# Side-chain changes in a minibinder against a YopX domain protein

This site on a YopX protein domain-containing protein from Eubacteriales poses a mixed chemical problem. Built largely from loops, it sets proline, methionine and tyrosine side chains among exposed backbone groups and charges of both signs. A binder has to cover the nonpolar surface without cutting polar groups off from water or another partner.

Target sequence: MKFRAWDKSDRVMCKVAYLKLSEVQYMNVGYRKNINGKTIDENALLDENLSGTCVLMRYTGKHDMAGKEVYEGDVIENPGGIRMEIKYGLYDAYCPADRCNMDSVGFYAAGVGLPEMPIGCLEDYAVVVGNVWENPELLSKQN

Starting binder, 92 residues: SSYKLSVTREEALEILDELIPPLEEAVDELAEEDGVELSEEERKEAFDAFQQGIYEAIMFGGYVDKAELMKPERMRRIWDEFKERIERARAR

Structure prediction before any mutation:
């Protein structure tokens, strides 16, 4: 499993070096940030939402149309210009094969005026245009 | 001005319903082409995966043309992802 980390203090997206579950069942993340050409090693304790002095984001295992790796928190855009956020968690999934909704846990896309749906094969329609940490305005200015 | 893809779930399901027979054929053709023998349960799971993939292409991608939805590249991609999933499951 692959991750990235948003350092809240310096507002920079960082590569993760390690993850450890401590003996008291909370998570430590080690990551490196580059500030003015200088590499700084950081360590943070994370809560059950993968948040603390940094936010940890999961790699989805999927690529967009351009071959870019897609992470939790990414903003994708479809051919019609509709933007969606990639999220992880519990969502109400519609199953077209069974024609019913069911609770699901996993990666999903959420956008204004769209149902929450599993992310499937993002290569068919998605281009990553940013993420909610570096580009917080992307979804609020969609219209 | 934004282009609004207002394909409703109802519209997407109507399109999907018309594609059910060719999707069933696609599952069987791709399994035979790749030499993969599917159990009855696995065949149903493959068909469900194709329905999900087409539904996503309509709802997220805004594609509504049946020839576009049934493009060989899309069919192969959905099948390859499914095949990888069952190969992992069988290895356990």
């Amino acid at each position: 499993m692959k991750f990235r980390a948003w350092d809240k203090s310096d507002r920079v997206m960082c590569k993760v070096a390690y993850l450890k579950l401590s003996e008291v069942q909370y998570m430590n993340v080690g990551y490196r940030k580059n500030i003015n050409g200088k590499t700084i090693d950081e360590n943070a304790l994370l809560d059950e939402n993968l948040s603390g002095t940094c936010v940890l984001m999961r790699y989805t295992g999927k690529h967009d149309m351009a071959g870019k790796e897609v992470y939790e928190g990414d903003v994708i855009e479809n051919p019609g210009g509709i933007r969606m956020e990639i999220k992880y968690g519990l969502y109400d999934a519609y199953c077209p094969a069974d024609r019913c909704n069911m609770d699901s846990v996993g990666f999903y896309a959420a956008g204004v005026g769209l149902p929450e749906m599993p992310i499937g094969c993002l290569e068919d329609y998605a281009v990553v245009v940013g993420n909610v940490w570096e580009n917080p305005e992307l979804l609020s200015k969609q219209n | 001005s934004s282009y609004k893809l207002s394909v409703t779930r109802e519209e997407a399901l109507e399109i999907l319903d018309e594609l059910i027979p060719p999707l069933e054929e696609a599952v069987d053709e791709l399994a035979e082409e790749d030499g993969v023998e599917l159990s009855e349960e696995e065949r149903k799971e493959a068909f469900d995966a194709f329905q999900q993939g087409i539904y996503e292409a309509i709802m997220f991608g805004g594609y509504v043309d049946k020839a576009e939805l049934m493009k060989p590249e899309r069919m192969r991609r959905i099948w390859d992802e499914f095949k990888e999933r069952i190969e992992r499951a069988r290895a356990r």

At the start, binder helix 2 lies across target P96, A97 and M117. Helix 1 meets target Y94 and R99, and helix 4 faces target E123 and D124. All structures and effects on binding are predictions, not measurements. Each step changes the parent, the best binder so far, and is compared with it.

## Step 1: L13->F

L13->F, in helix 1, is predicted to be damaging. The leucine rests against target Y94, P96 and R99, whereas phenylalanine retains only R99. The rigid ring probably fits this spot less well than a smaller, branched side chain.

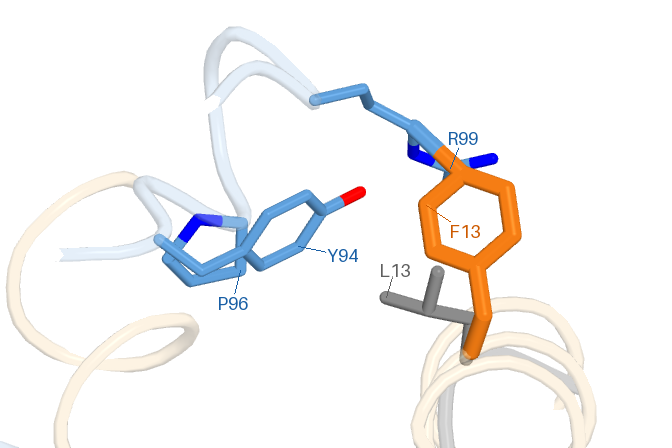
L13->F, with the old side chain in gray, the new one in orange, and target Y94, P96 and R99 in blue. In every panel, a dashed line is a polar contact in that particular model; the discussion ignores those that don't recur across predictions.

## Step 2: F60->R

F60->R, in helix 2, is predicted to be tolerated, without displacing the parent. Arginine keeps the backbone hydrogen bond to target N78 and contact with target M117 and Y125. It gives up target M84 and A109, but reaches I119 and hydrogen bonds to the target backbone at P118 and I119. These polar gains may offset the lost nonpolar contact.

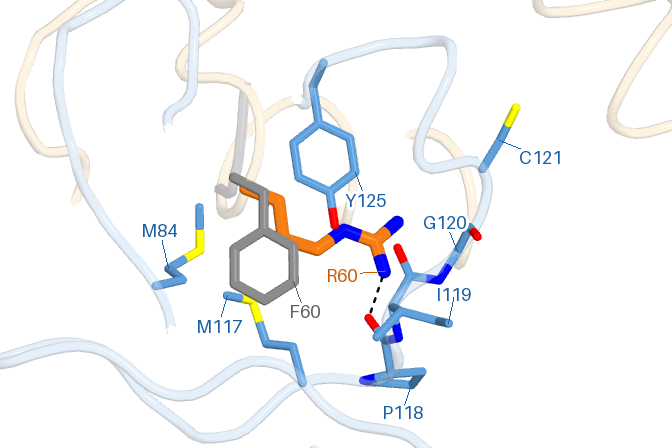
F60->R among target M84, M117, P118, I119 and Y125.

## Step 3: F60->I and R77->E

Together, F60->I and R77->E rank about level with the parent and are not kept. Isoleucine preserves the phenylalanine's contacts except target A109. In helix 4, glutamate touches target C121, but replaces salt bridges to target E123 and D124 with a close approach of like charges. Either those bridges matter little or another gain masks their loss.

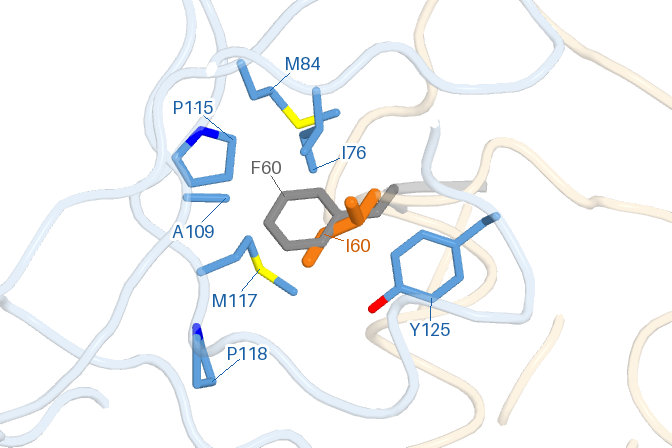
F60->I with target M84, A109, M117 and Y125.

## Step 4: L5->E

The predicted effect of L5->E is neutral, and the parent stays. In the binder's N-terminal loop, leucine only grazes target N78 and G80, and glutamate is similarly loose beside target G80 and I82. The new charge can probably remain in water.

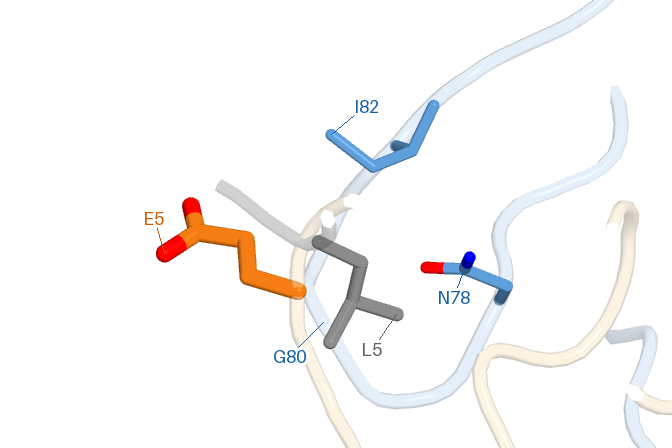
L5->E near target N78, G80 and I82.

## Step 5: D17->K

D17->K, in helix 1, ranks lower. Aspartate forms a salt bridge with target R99, while lysine finds no lasting partner. Losing the ion pair and bringing a positive charge near the arginine is the likely cost.

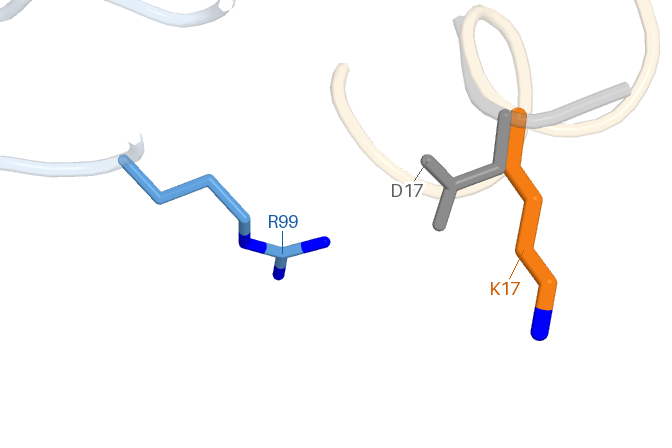
D17->K with target R99.

## Step 6: R9->Y and E56->F

The combination of R9->Y and E56->F has a negative predicted effect. Position 9, in helix 1, still touches target Y94. Position 56, in helix 2, extends its contact from target M117 to I119, G120, L122 and Y125. Other contacts shift, with binder L13 losing target P96 and R99 while binder L16 and Q51 gain P96. The added bulk may disturb how the helices sit, though neither change can be blamed alone.

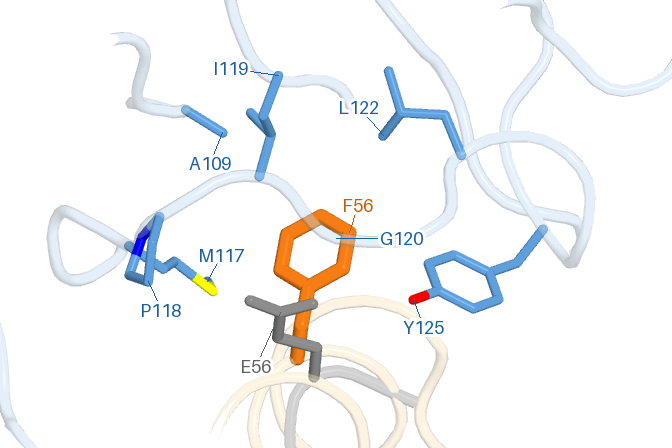
E56->F among target M117, I119, G120, L122 and Y125.

## Step 7: V64->T

V64->T is predicted to be advantageous and enters the parent. Neither side chain at this binder loop position makes sustained contact with the target. Binder E56 gains a hydrogen bond to the backbone of target G120, and binder Y3 leaves target G80. Both shifts also accompany the damaging L13->F, so the contacts do not explain the gain.

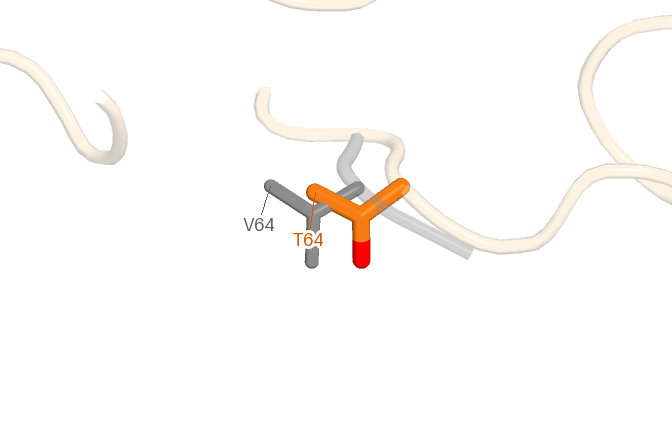
V64->T, with no target residue close enough to be drawn.

## Step 8: S1->M and D17->E

With S1->M and D17->E, the design ranks lower. The N-terminal residue stays off the target, and glutamate preserves the salt bridge to target R99, but binder E56 loses its bond to target G120. The longer acid may pair with poorer geometry, although its effect is not separated from the methionine's.

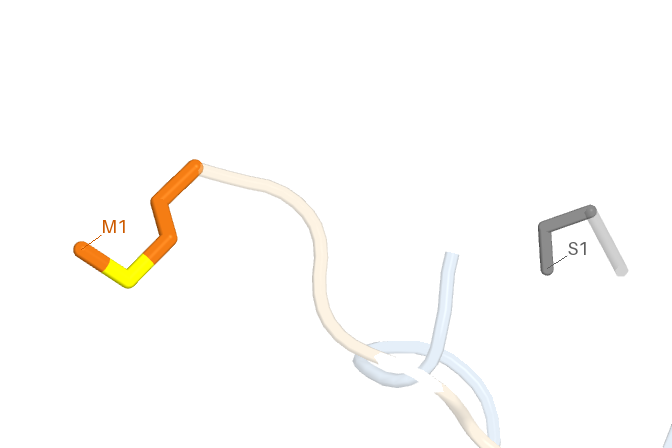
S1->M, with the old binder laid onto the new pose and no target residue near enough to be drawn.

## Step 9: Y55->Q

The predicted effect of Y55->Q, in helix 2, is negative. Tyrosine spans target Y94, P96 and M117, and glutamate loses Y94. New contacts from binder L16 and Q51 to target P96 do not rescue the design, suggesting that this patch favors a broad aromatic surface over a flexible amide.

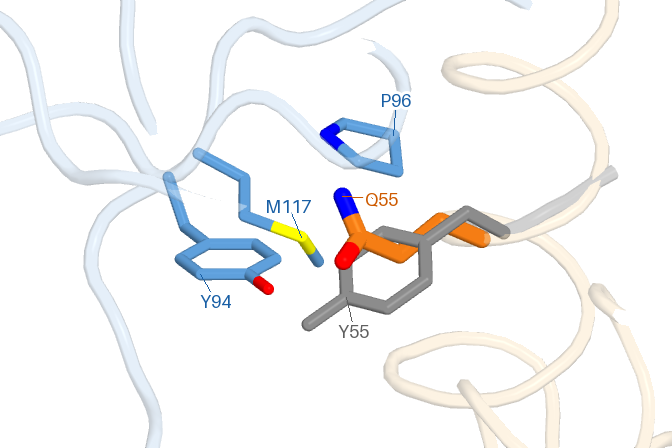
Y55->Q with target Y94, P96 and M117.

## Step 10: F60->V

F60->V ranks below the parent. Valine retains the backbone bond to target N78 and contact with target M84, M117 and Y125, but not A109. Although binder Y63 gains target P79 and Y125, valine is probably too short to fill the space left by the ring.

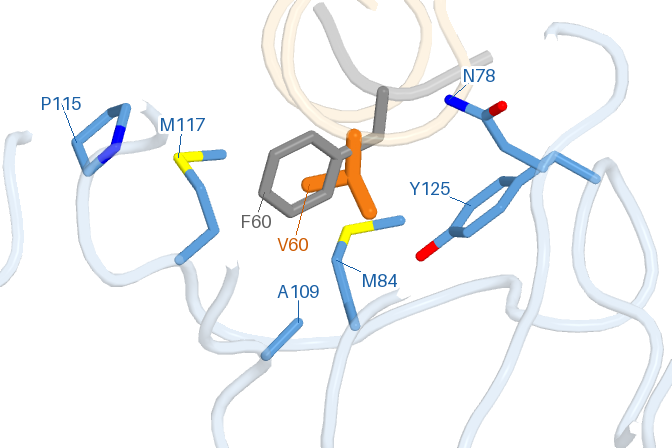
F60->V among target N78, M84, A109, M117 and Y125.

## Step 11: K4->I and Q51->N

Pairing K4->I with Q51->N is predicted to be damaging. Loop position 4 only brushes target I82 in either form, and position 51 in helix 2 keeps target A97. The binder even gains contacts, including a salt bridge from its K44 to target D98, so the contacts leave this result unexplained.

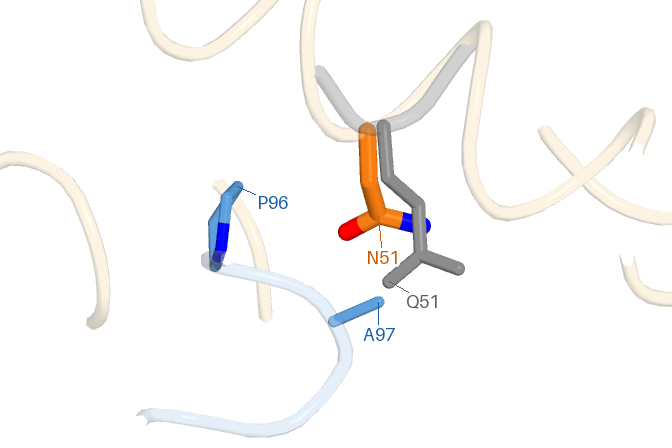
Q51->N beside target P96 and A97.

## Step 12: G61->L

G61->L, at the end of helix 2, ranks lower. Leucine presses against target P79 and Y125, which glycine hardly reaches. However, target D124 loses its backbone hydrogen bond with binder Y63 and its salt bridge with binder R74, and binder E56 loses target G120. A large side chain here may wedge these polar partners apart.

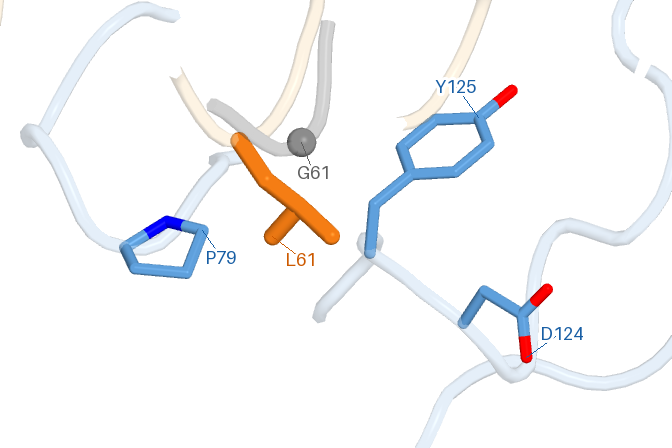
G61->L with target P79, D124 and Y125.

## Step 13: D17->P

D17->P is predicted to be severely damaging. The salt bridge to target R99 disappears, and binder L13 loses target P96 and R99. Proline lacks the amide hydrogen that a helix needs, so it probably distorts helix 1 as well as removing the charge.

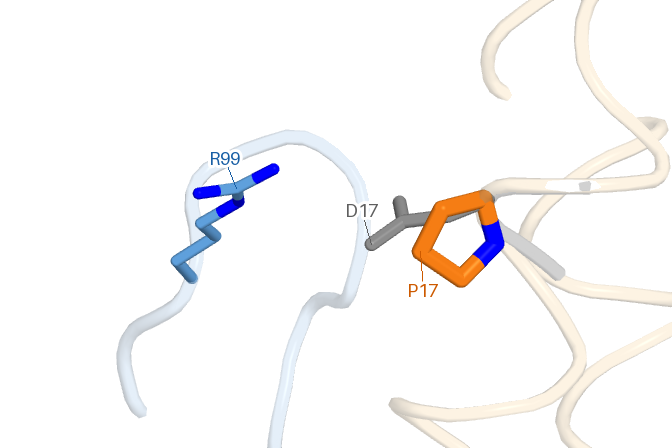
D17->P with target R99.

## Step 14: R9->L and R77->K

The joint predicted effect of R9->L and R77->K is negative. Leucine still meets target Y94, and lysine keeps the salt bridges to target E123 and D124 but no longer lies against E123. Binder L13 also loses target P96, and binder E56 its bond to target G120. Either change could be responsible.

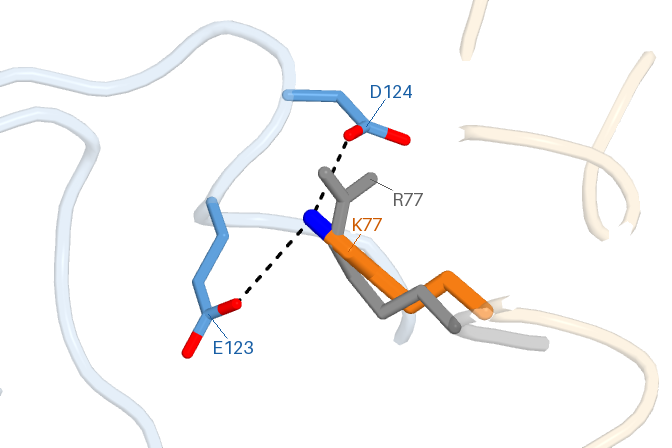
R77->K facing target E123 and D124.

## Step 15: F60->L

F60->L ranks higher and joins V64->T in the parent. Leucine keeps the backbone bond to target N78 and contact with target M84, M117 and Y125, losing A109, while binder Y63 gains target Y125. Isoleucine and valine touch the same residues, so shape is the likely difference. Leucine reaches farther than valine and, having no branch at the beta carbon, suits a helix better than either.

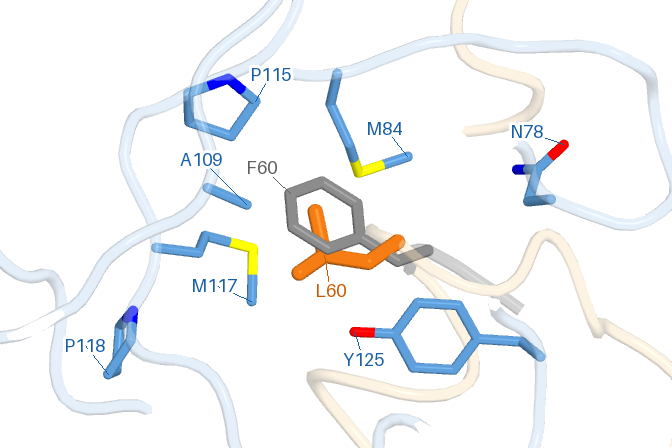
F60->L among target N78, M84, A109, M117 and Y125.

## Step 16: R74->T

R74->T, in helix 4, is predicted to be tolerated but is not carried forward. A hydrogen bond to target D124 replaces the salt bridge, and binder E56 and I78 gain target C121. These interactions may compensate for the lost ion pair.

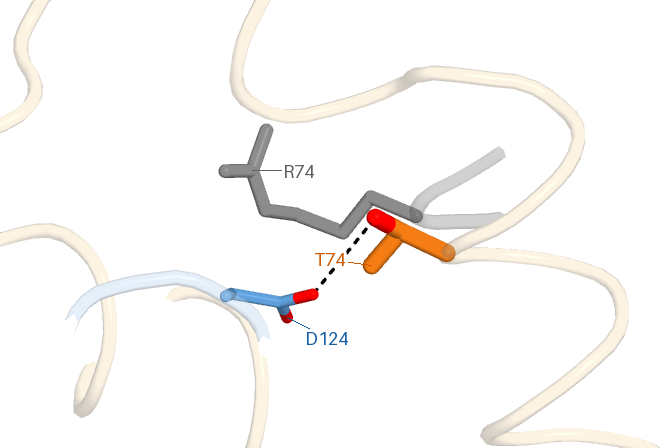
R74->T with target D124.

## Step 17: A57->L and M59->I

A57->L and M59->I, both in helix 2, have a positive predicted effect and enter the parent together. Leucine reaches target C121 and D124, where alanine has no persistent contact, and isoleucine keeps the methionine's contacts with target P115 and M117. Binder Y3, Q52 and E56 also gain target V112, P118 and C121, respectively. Broader coverage of the target loops is a plausible cause, but neither change is tested alone.

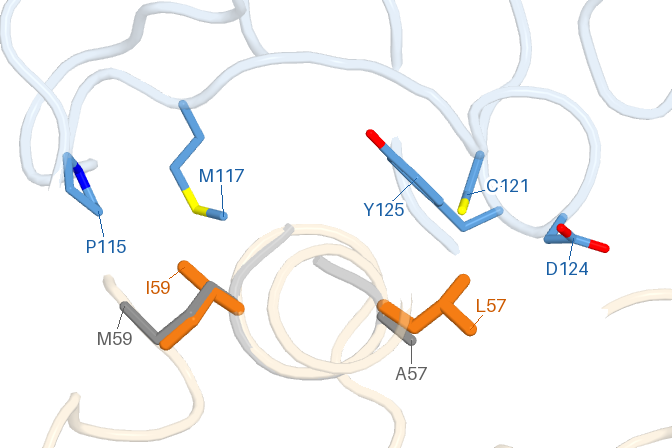
A57->L and M59->I with target P115, M117, C121, D124 and Y125.

## Step 18: S6->H

S6->H leaves the ranking essentially unchanged and is not adopted. The loop serine has no regular target partner, and histidine only skims target I82 and G113. Binder Y3 loses target V112 and binder L5 loses target L114 and P115, suggesting that these contacts contribute little.

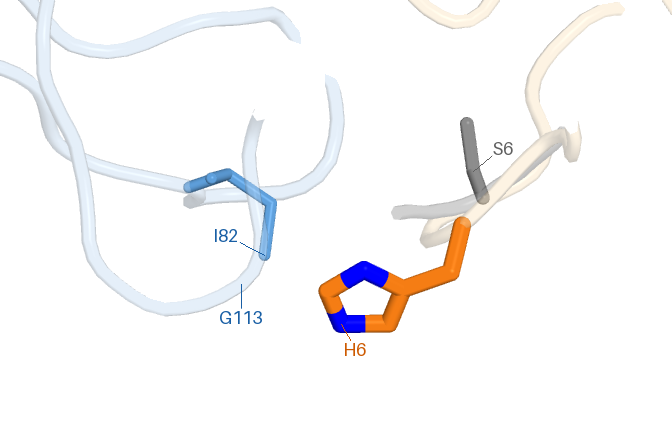
S6->H near target I82 and G113.

## Step 19: L5->E

On the present parent, L5->E is again predicted to be tolerated, and is not kept. Leucine now lies against target L114 and P115, whereas glutamate makes only glancing contact with target I82. The lack of a clear penalty suggests that this loop position is peripheral.

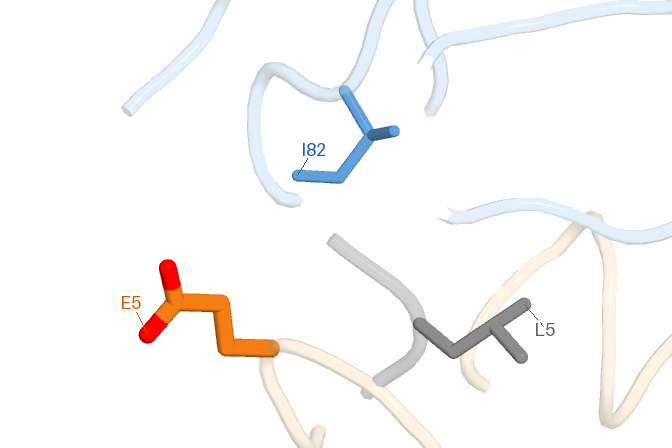
L5->E near target I82, with the old binder laid onto the new pose.

## The design with A57->L, M59->I, F60->L and V64->T

The best design overall carries these four changes. It ranks far higher than the start, and its interface is predicted with confidence.

Final sequence: SSYKLSVTREEALEILDELIPPLEEAVDELAEEDGVELSEEERKEAFDAFQQGIYELIILGGYTDKAELMKPERMRRIWDEFKERIERARAR

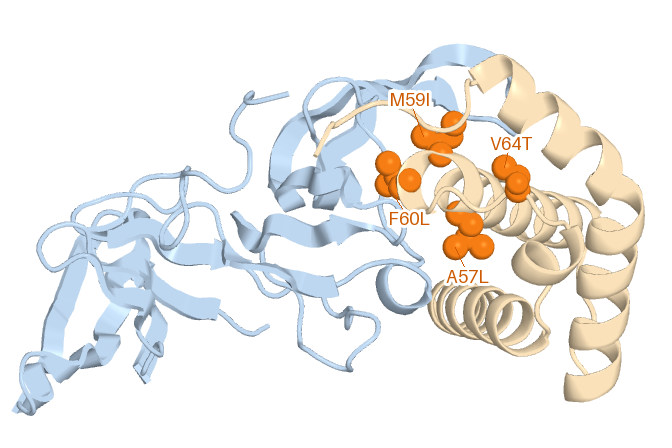
The final complex, with the target in pale blue, the binder in pale orange and side chains that differ from the start as orange spheres.

The predictions favor a nonpolar face on binder helix 2, centered on target M117. They prefer an aromatic Y55 over target Y94 and P96, and leucine at position 60 against target M84, M117 and Y125, where the long arginine is tolerated but the short valine is not. Binder L57 and I59 are favored as a pair.

Around this core, the predictions favor binder L13 against target P96, D17 opposite target R99, and threonine at loop position 64, for reasons that remain unclear. Binder E56 hydrogen bonds to the target backbone at G120 and C121, though its contribution is not isolated. Binder R74 and R77 complement the acidic patch at target E123 and D124, but neither charge appears indispensable, and binder positions 5 and 6 accept the polar replacements tried.

The predictions disfavor lysine and especially proline at binder position 17, glutamine at 55, and added bulk at 13 or 61. Extra contact appears to be of little use on this target when it displaces neighboring interactions.